# Nanobody substitutions against a Bacteroidota STAS/SEC14 domain-containing protein

This site on a STAS/SEC14 domain-containing protein from Bacteroidota mixes hydrophobic side chains on helices with largely polar loops. A binder has to cover the greasy parts while replacing the hydrogen bonds that any buried polar groups would have made with water.

Target sequence: MKMYQNDHVVVAVEYHAHLLQQVWQGLPSSENYREASLVSLQLAEKHHLSRWLIDQQQLRQFNPMDLQWFTQQWLPEAIYRLPARVRIAVVLTDLNQFNKLGSDLVLRAAFDMNPAIASRYFLDTASARAWLSTPHPSP

Starting nanobody (VHH): QLQLVESGGGLVQAGGSLRLSCTASGSVLLMGWFRQGPGKEREFVAYINVSSGFTYYADSVKGRFTISRDNAKNTLYLQMNSLKSEDTAVYYCAAQPRNSRNSDDVWGKGTRVTVSS

Structure prediction before any mutation:
């Protein structure tokens, strides 16, 4: 179910799967990036969404200042407000190494704040969804 | 089509310095350096956002390497100080074209840096 959209992202929720999906494209402005990020946090808190599918296959690049805002402002709020055990699947191609740098920075910061967060990269959404659907193994 | 030409690689003793250059043939959004050591996967070194001047460094080079750009010459620099044997690699310049609908990064052919003991 589509919950939010702008020129650079579609945010959808699959309630029964506890899944939040973001499909990014192009070069998001700071306004579009930060609004979508805040909306996603609000939806995930409200609906207990512990499975995140972040599709970056059509993304050109996130603004580095917005990634800095994300790690310094958004992530601490998310760690406080969201479930401890969150799975994050990121979909991007081998040809998008600058995009992978952005995701590496964010995922490393997230893991440093909460080691119970699990994340993985995929080349396609089908593989990402399959991984997100597996039951959580007990530690 | 955007082209990147690297230069400045060579042989240097540990503790020494080198400066790499990369000239772009067209307008870019981002420029950066990656490297691939013998028998290793390619790894990130540093990048700069052309519009904002924002820079970012891999932890392994932070404090030793400085990325900078001459906008008039459309040229990216990597000043490498306090070089270590583990810095031995082929260094690749990479860029994202400013107004391309293609999301693919563009790569140079690389310049070799060898750090001897």
């Amino acid at each position: 179910m589509k919950m939010y959209q702008n020129d650079h992202v579609v945010v959808a929720v699959e309630y029964h799967a506890h899944l939040l999906q973001q499909v990014w494209q192009g070069l998001p402005s700071s306004e579009n990036y930060r609004e979508a990020s805040l909306v996603s946090l609000q939806l995930a808190e409200k609906h207990h969404l512990s499975r995140w599918l972040i599709d970056q296959q059509q993304l050109r690049q996130f603004n580095p200042m917005d990634l800095q805002w994300f790690t310094q402002q958004w992530l601490p709020e998310a760690i406080y407000r969201l479930p401890a055990r969150v799975r994050i699947a990121v979909v991007l191609t081998d040809l998008n190494q600058f995009n992978k740098l952005g995701s590496d920075l964010v995922l490393r910061a997230a893991f440093d704040m909460n080691p119970a967060i699990a994340s993985r990269y995929f080349l396609d959404t089908a593989s990402a969804r399959a991984w997100l659907s597996t039951p959580h193994p007990s530690p | 089509q955007l082209q990147l030409v690297e230069s400045g690689g060579g042989l240097v003793q540990a503790g020494g310095s080198l400066r790499l250059s990369c000239t772009a043939s067209g307008s870019v959004l981002l420029m950066g350096w990656f490297r691939q050591g013998p028998g290793k996967e390619r790894e990130f070194v540093a990048y700069i956002n052309v519009s904002s001047g924002f820079t970012y460094y891999a932890d392994s080079v932070k404090g030793r390497f400085t990325i900078s750009r001459d906008n008039a010459k459309n040229t990216l620099y990597l000043q490498m100080n306090s070089l270590k044997s583990e810095d031995t690699a082929v260094y690749y310049c990479a860029a994202q074209p400013r107004n391309s609908r293609n999301s693919d990064d563009v790569w140079g052919k690389g310049t070799r840096v060898t750090v001897s003991s």

All structures and binding outcomes here are computed predictions, with no measurements behind them. Numbering is sequential along each chain and follows no antibody scheme. Each round makes substitutions in the reference, meaning the best binder so far, and is judged against it.

## Round 1: S103G and D104V

Binder S103 rests against target R60 and hydrogen-bonds through its backbone to target N96, while binder D104 lies against target L95. The pair appears to leave predicted binding about the same, so the start remains the reference.

G103 only grazes the target, V104 keeps the L95 contact, and binder N102 picks up a backbone hydrogen bond to N96. That replacement may offset what is lost.

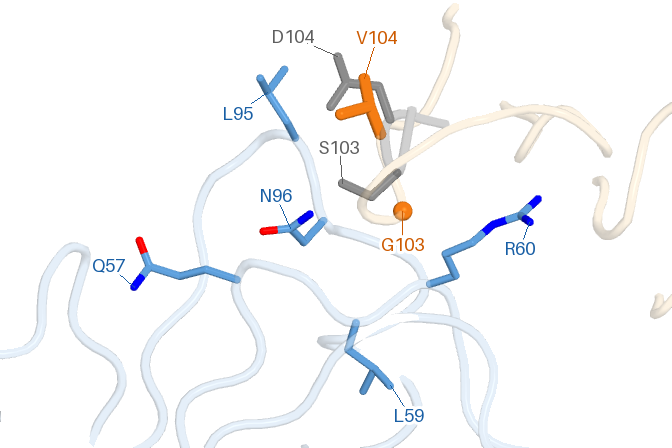
S103G and D104V near target R60, L95 and N96, with old side chains gray, new ones orange and target residues blue. These views use one predicted model apiece and draw its polar contacts as dashes; some don't hold up in repeat predictions, and the text doesn't count them.

## Round 2: L29Y and Y56W

Binder L29 touches target L27, and binder Y56 touches target L105. The predicted effect on binding is a large improvement, and this variant becomes the reference.

Y29 stays with L27, W56 meets target L101, and binder Y47 trades its contact with target P64 for a hydrogen bond to target Q61. Larger aromatic surfaces plausibly cover the leucines better, though neither substitution can be credited alone.

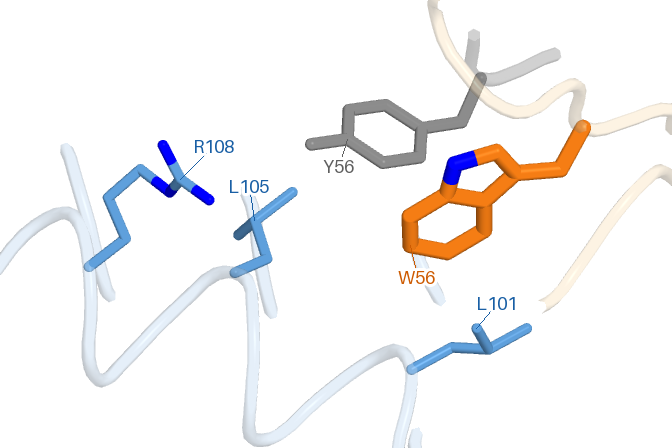
Y56W beside target L101, L105 and R108.

## Round 3: D105Q

Binder D105 lies along target residues L95 to F98, pairing its backbone with that of L95 and hydrogen-bonding to the backbone of Q97 and F98. For modelled binding, D105Q is very harmful, and D105 stays.

The binder can no longer be placed reliably. In this reference, the longer, neutral side chain may be unable to reproduce aspartate's hydrogen-bond geometry.

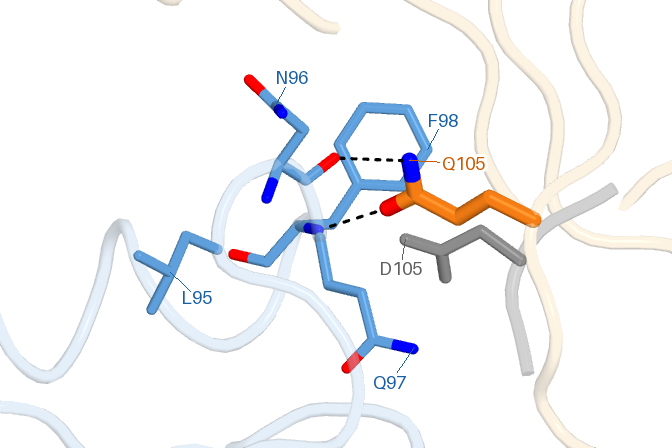
D105Q with target L95, N96, Q97 and F98.

## Round 4: R98Y

Binder R98 hydrogen-bonds through its backbone to target R60. Following R98Y, the modelled complex shows greatly impaired binding, so the substitution is dropped.

Y98 scarcely reaches R60, and a new contact between binder F54 and target M65 does not compensate. Because the lost bond involves the binder's main chain, the side chain probably acts indirectly, through loop shape.

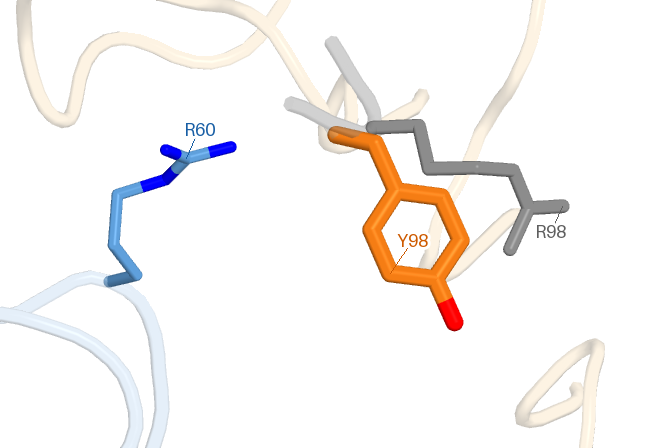
R98Y beside target R60.

## Round 5: S103F

In the current reference, binder S103 hydrogen-bonds to the backbone of target Q57, touches target Q58 and bonds through its own backbone to target N96. With S103F present, the binder's hold is expected to loosen sharply, and serine is kept.

No dependable bound arrangement emerges. A phenyl ring likely needs more room than this polar spot offers.

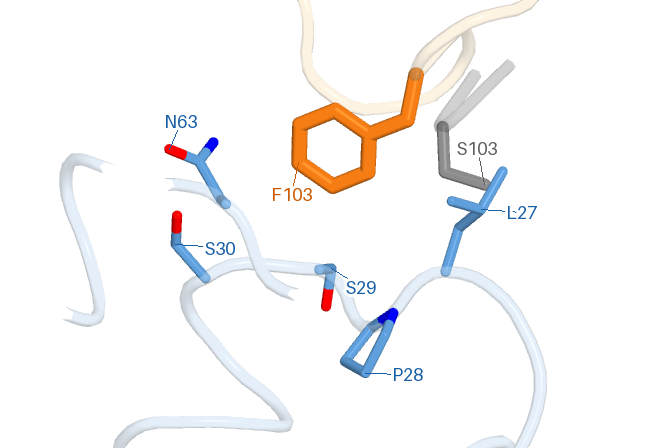
S103F with target L27, P28, S29, S30 and N63, the old binder overlaid on the new pose.

## Round 6: D104Y

Binder D104 sits against target L95. Following D104Y, the binder is predicted to bind far less tightly, leaving the reference unchanged.

Its placement is too uncertain to assign contacts. Valine is tolerated here alongside S103G, which points to tyrosine's bulk more than to the missing charge.

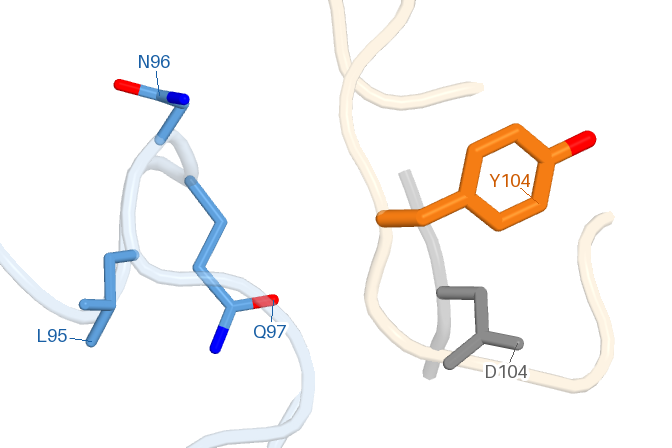
D104Y near target L95, N96 and Q97.

## Round 7: G32K

Binder G32 makes only glancing contact with target F98. G32K appears to impair predicted binding severely and is set aside.

The model settles on no convincing complex. Glycine may be useful for the space it leaves near F98, which a long, charged side chain would fill.

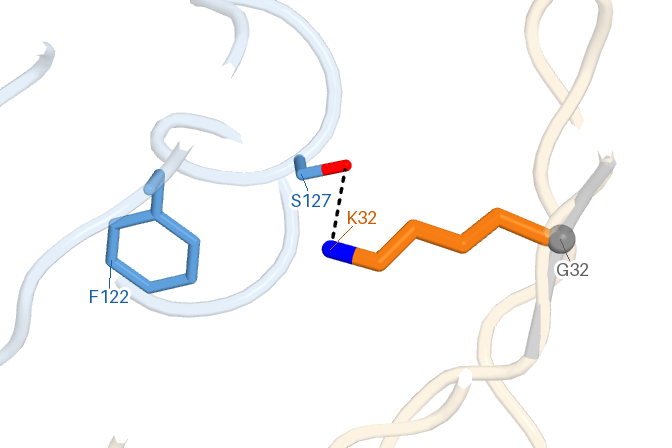
G32K with target F122 and S127, the old binder superimposed on the new pose.

## Round 8: Y29E

Binder Y29 leans on target L27. Judged against the reference, the computed effect of Y29E is a reduction in binding, so tyrosine stays.

E29 loses L27 and only brushes target R60, without forming a salt bridge. It seems to give up a hydrophobic contact for little electrostatic return.

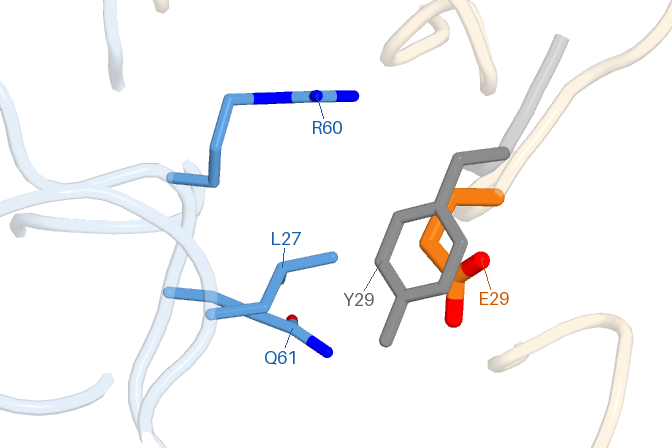
Y29E near target L27, R60 and Q61.

## Round 9: R98K

The backbone of binder R98 hydrogen-bonds to target R60. R98K is predicted to be harmful to binding and is not carried forward.

K98, like tyrosine, retains only a marginal contact with R60. Positive charge alone seems insufficient, and arginine's particular shape or hydrogen bonding may help position the loop.

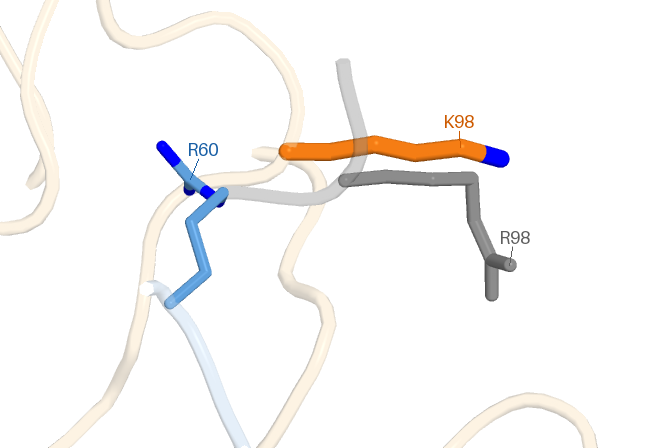
R98K beside target R60.

## Round 10: N99H and D105N

Binder N99 has no consistent target partner, whereas binder D105 bonds to the target backbone at L95, Q97 and F98. With both substitutions, the computed complex shows much weaker binding, and neither is kept.

There is no trustworthy pose to inspect. Disturbing the bonds at D105 is a plausible cause, but N99H could also contribute.

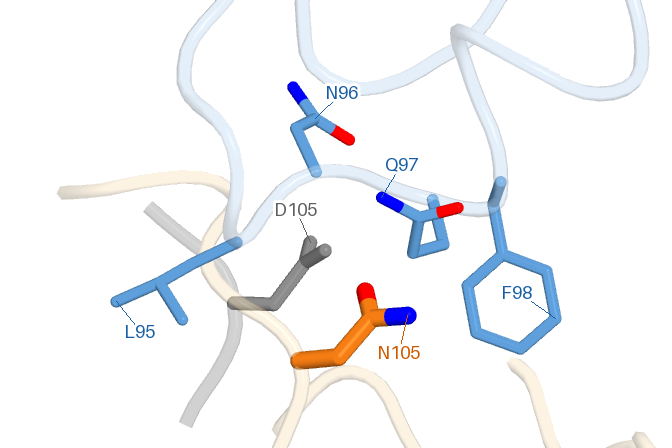
D105N with target L95, N96, Q97 and F98.

## Round 11: D105F

Besides bonding to the target backbone, binder D105 nestles against target L95, N96 and F98. With D105F in place, the binder's grip is expected to slacken greatly, so the reference stands.

The bound position becomes uncertain. Phenylalanine's side chain cannot hydrogen-bond to that backbone, and it probably crowds the loop too.

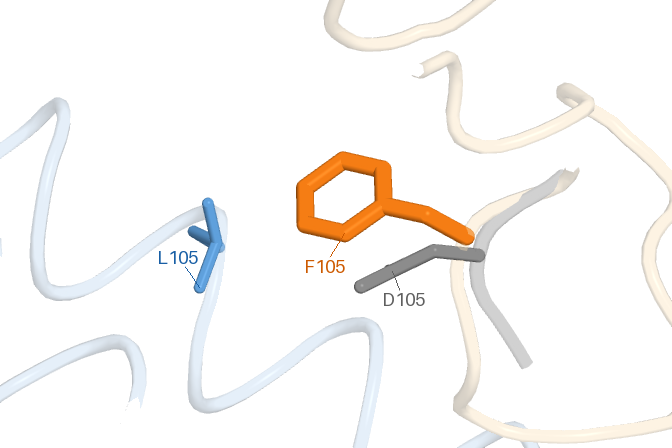
Binder D105F with target L105, the old binder overlaid on the new pose.

## Round 12: S103W

Binder S103 sits among target Q57, Q58 and N96. Following S103W, the binder is predicted to bind much less tightly, and serine remains.

As with phenylalanine, no reliable complex results. Since glycine is tolerated in round 1, excess size is a likelier explanation than loss of the hydroxyl.

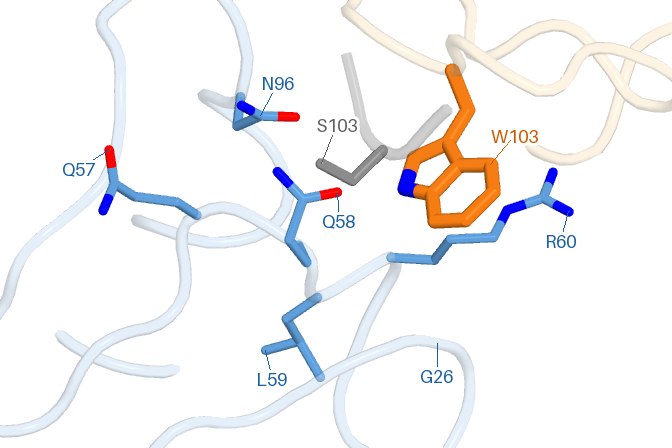
S103W among target Q57, Q58, L59, R60 and N96.

## Round 13: A94I

Binder A94 contacts target F98. A94I appears to impair modelled binding heavily and is discarded.

The new contacts cannot be read with confidence. Alanine's methyl group may already fill the space beside F98, so extra hydrophobic bulk would only get in the way.

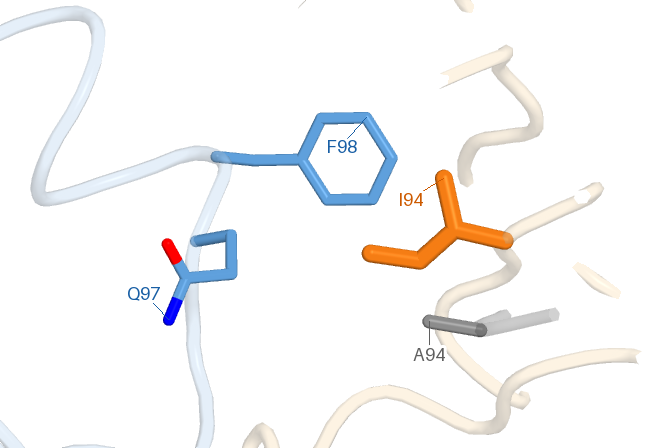
A94I beside target Q97 and F98.

## Round 14: L30I

In the reference, binder L30 also rests on target F98. The predicted effect of L30I is a large reduction in binding, and leucine is retained.

The pose is unresolved, so contacts cannot explain the size of the drop. Isoleucine branches closer to the backbone than leucine does, which may fit poorly here.

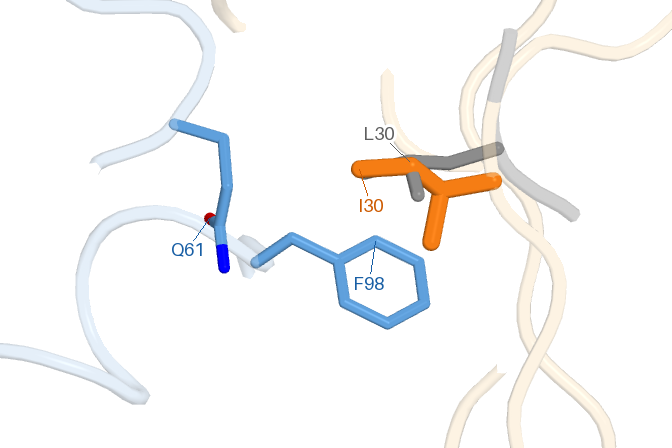
L30I near target Q61 and F98.

## Round 15: L30H

The residue replaced is again binder L30, which touches target F98. For predicted binding, L30H is beneficial, and this variant becomes the reference.

H30 contacts both target F62 and F98. Binder N49 and S52 gain contacts with target P64 and M65 respectively, and binder Y29 moves from target L27 to Q61. Meanwhile, binder F34 loses F98 and binder Y47 loses its bond to Q61. A flat ring with polar nitrogens may suit this partly aromatic, partly polar spot, though the wider rearrangement could share the credit.

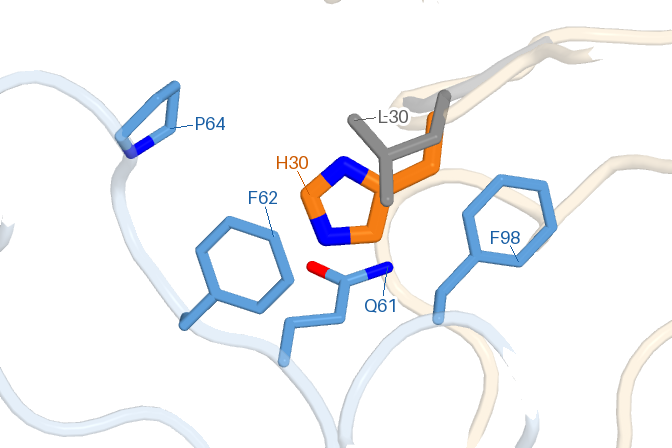
L30H with target Q61, F62, P64 and F98, the old binder superimposed on the new pose.

## Round 16: D105Q

With H30 in the binder, its D105 bonds to the backbone of target L95 and Q97 and touches target N96, Q97 and F98. Following D105Q, the modelled complex shows improved binding, and the substitution joins the reference.

Q105 hydrogen-bonds to the backbone of N96 and F98 while lying against Q97 and F98. Binder Y47 gains target F62, binder N102 gains target Q97 and N99, and binder W56 loses target L101. The same substitution ranks far worse in round 3, and the two backgrounds differ only by L30H. Histidine presumably seats the binder in a way that accommodates glutamine's extra length.

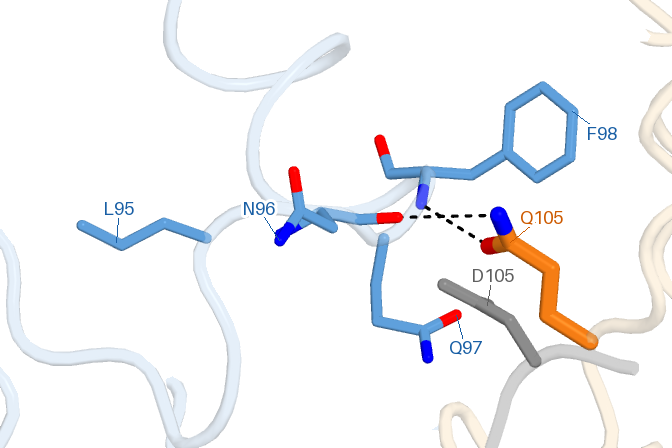
D105Q beside target L95, N96, Q97 and F98.

## The resulting design

The best design overall carries L29Y, L30H, Y56W and D105Q. It is predicted to bind far better than the start, with a confidently modelled interface.

Final sequence: QLQLVESGGGLVQAGGSLRLSCTASGSVYHMGWFRQGPGKEREFVAYINVSSGFTWYADSVKGRFTISRDNAKNTLYLQMNSLKSEDTAVYYCAAQPRNSRNSDQVWGKGTRVTVSS

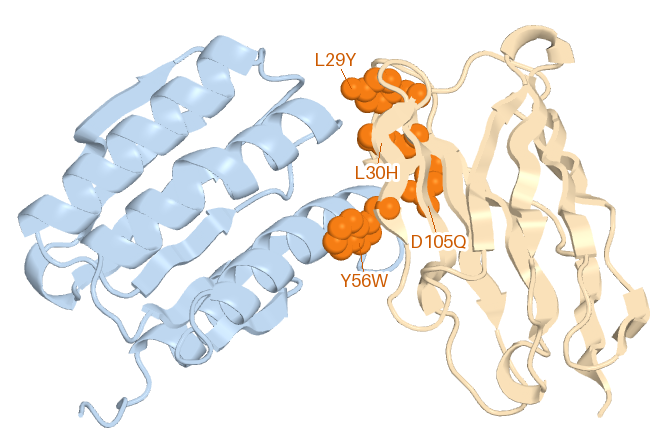
The whole final complex, with the target pale blue, the binder pale orange and side chains that differ from the start as orange spheres.

## What this target wants from a binder

The predictions favor a close fit around target F98, which binder H30, Y47, A94, Q96 and Q105 surround. Histidine is the best residue tried at binder position 30, where it also hydrogen-bonds to the backbone of target F62. Binder position 105 favors a polar side chain that bonds to the target backbone near F98: aspartate alongside L30, but glutamine alongside H30. A substitution rejected in one background can therefore deserve another look once the interface shifts.

Around that center, the predictions favor tyrosine at binder position 29 together with tryptophan at 56, which end up against target Q61 and L105 respectively. The binder loop from Q96 to N102 hydrogen-bonds with target R60 and Q61, largely through its main chain, and arginine is the preferred residue tried at its position 98. Binder F44 covers target L101, binder F54 covers target P64 and M65, and binder D59 forms a salt bridge with target R108, although no round tests these positions.

The changes to avoid in the binder, on these predictions, are lysine at 32, isoleucine at 30 or 94, glutamate at 29 and aromatic rings at 103, 104 or 105. The small residues G32, A94 and S103 are best left small, probably because they let the two surfaces approach closely.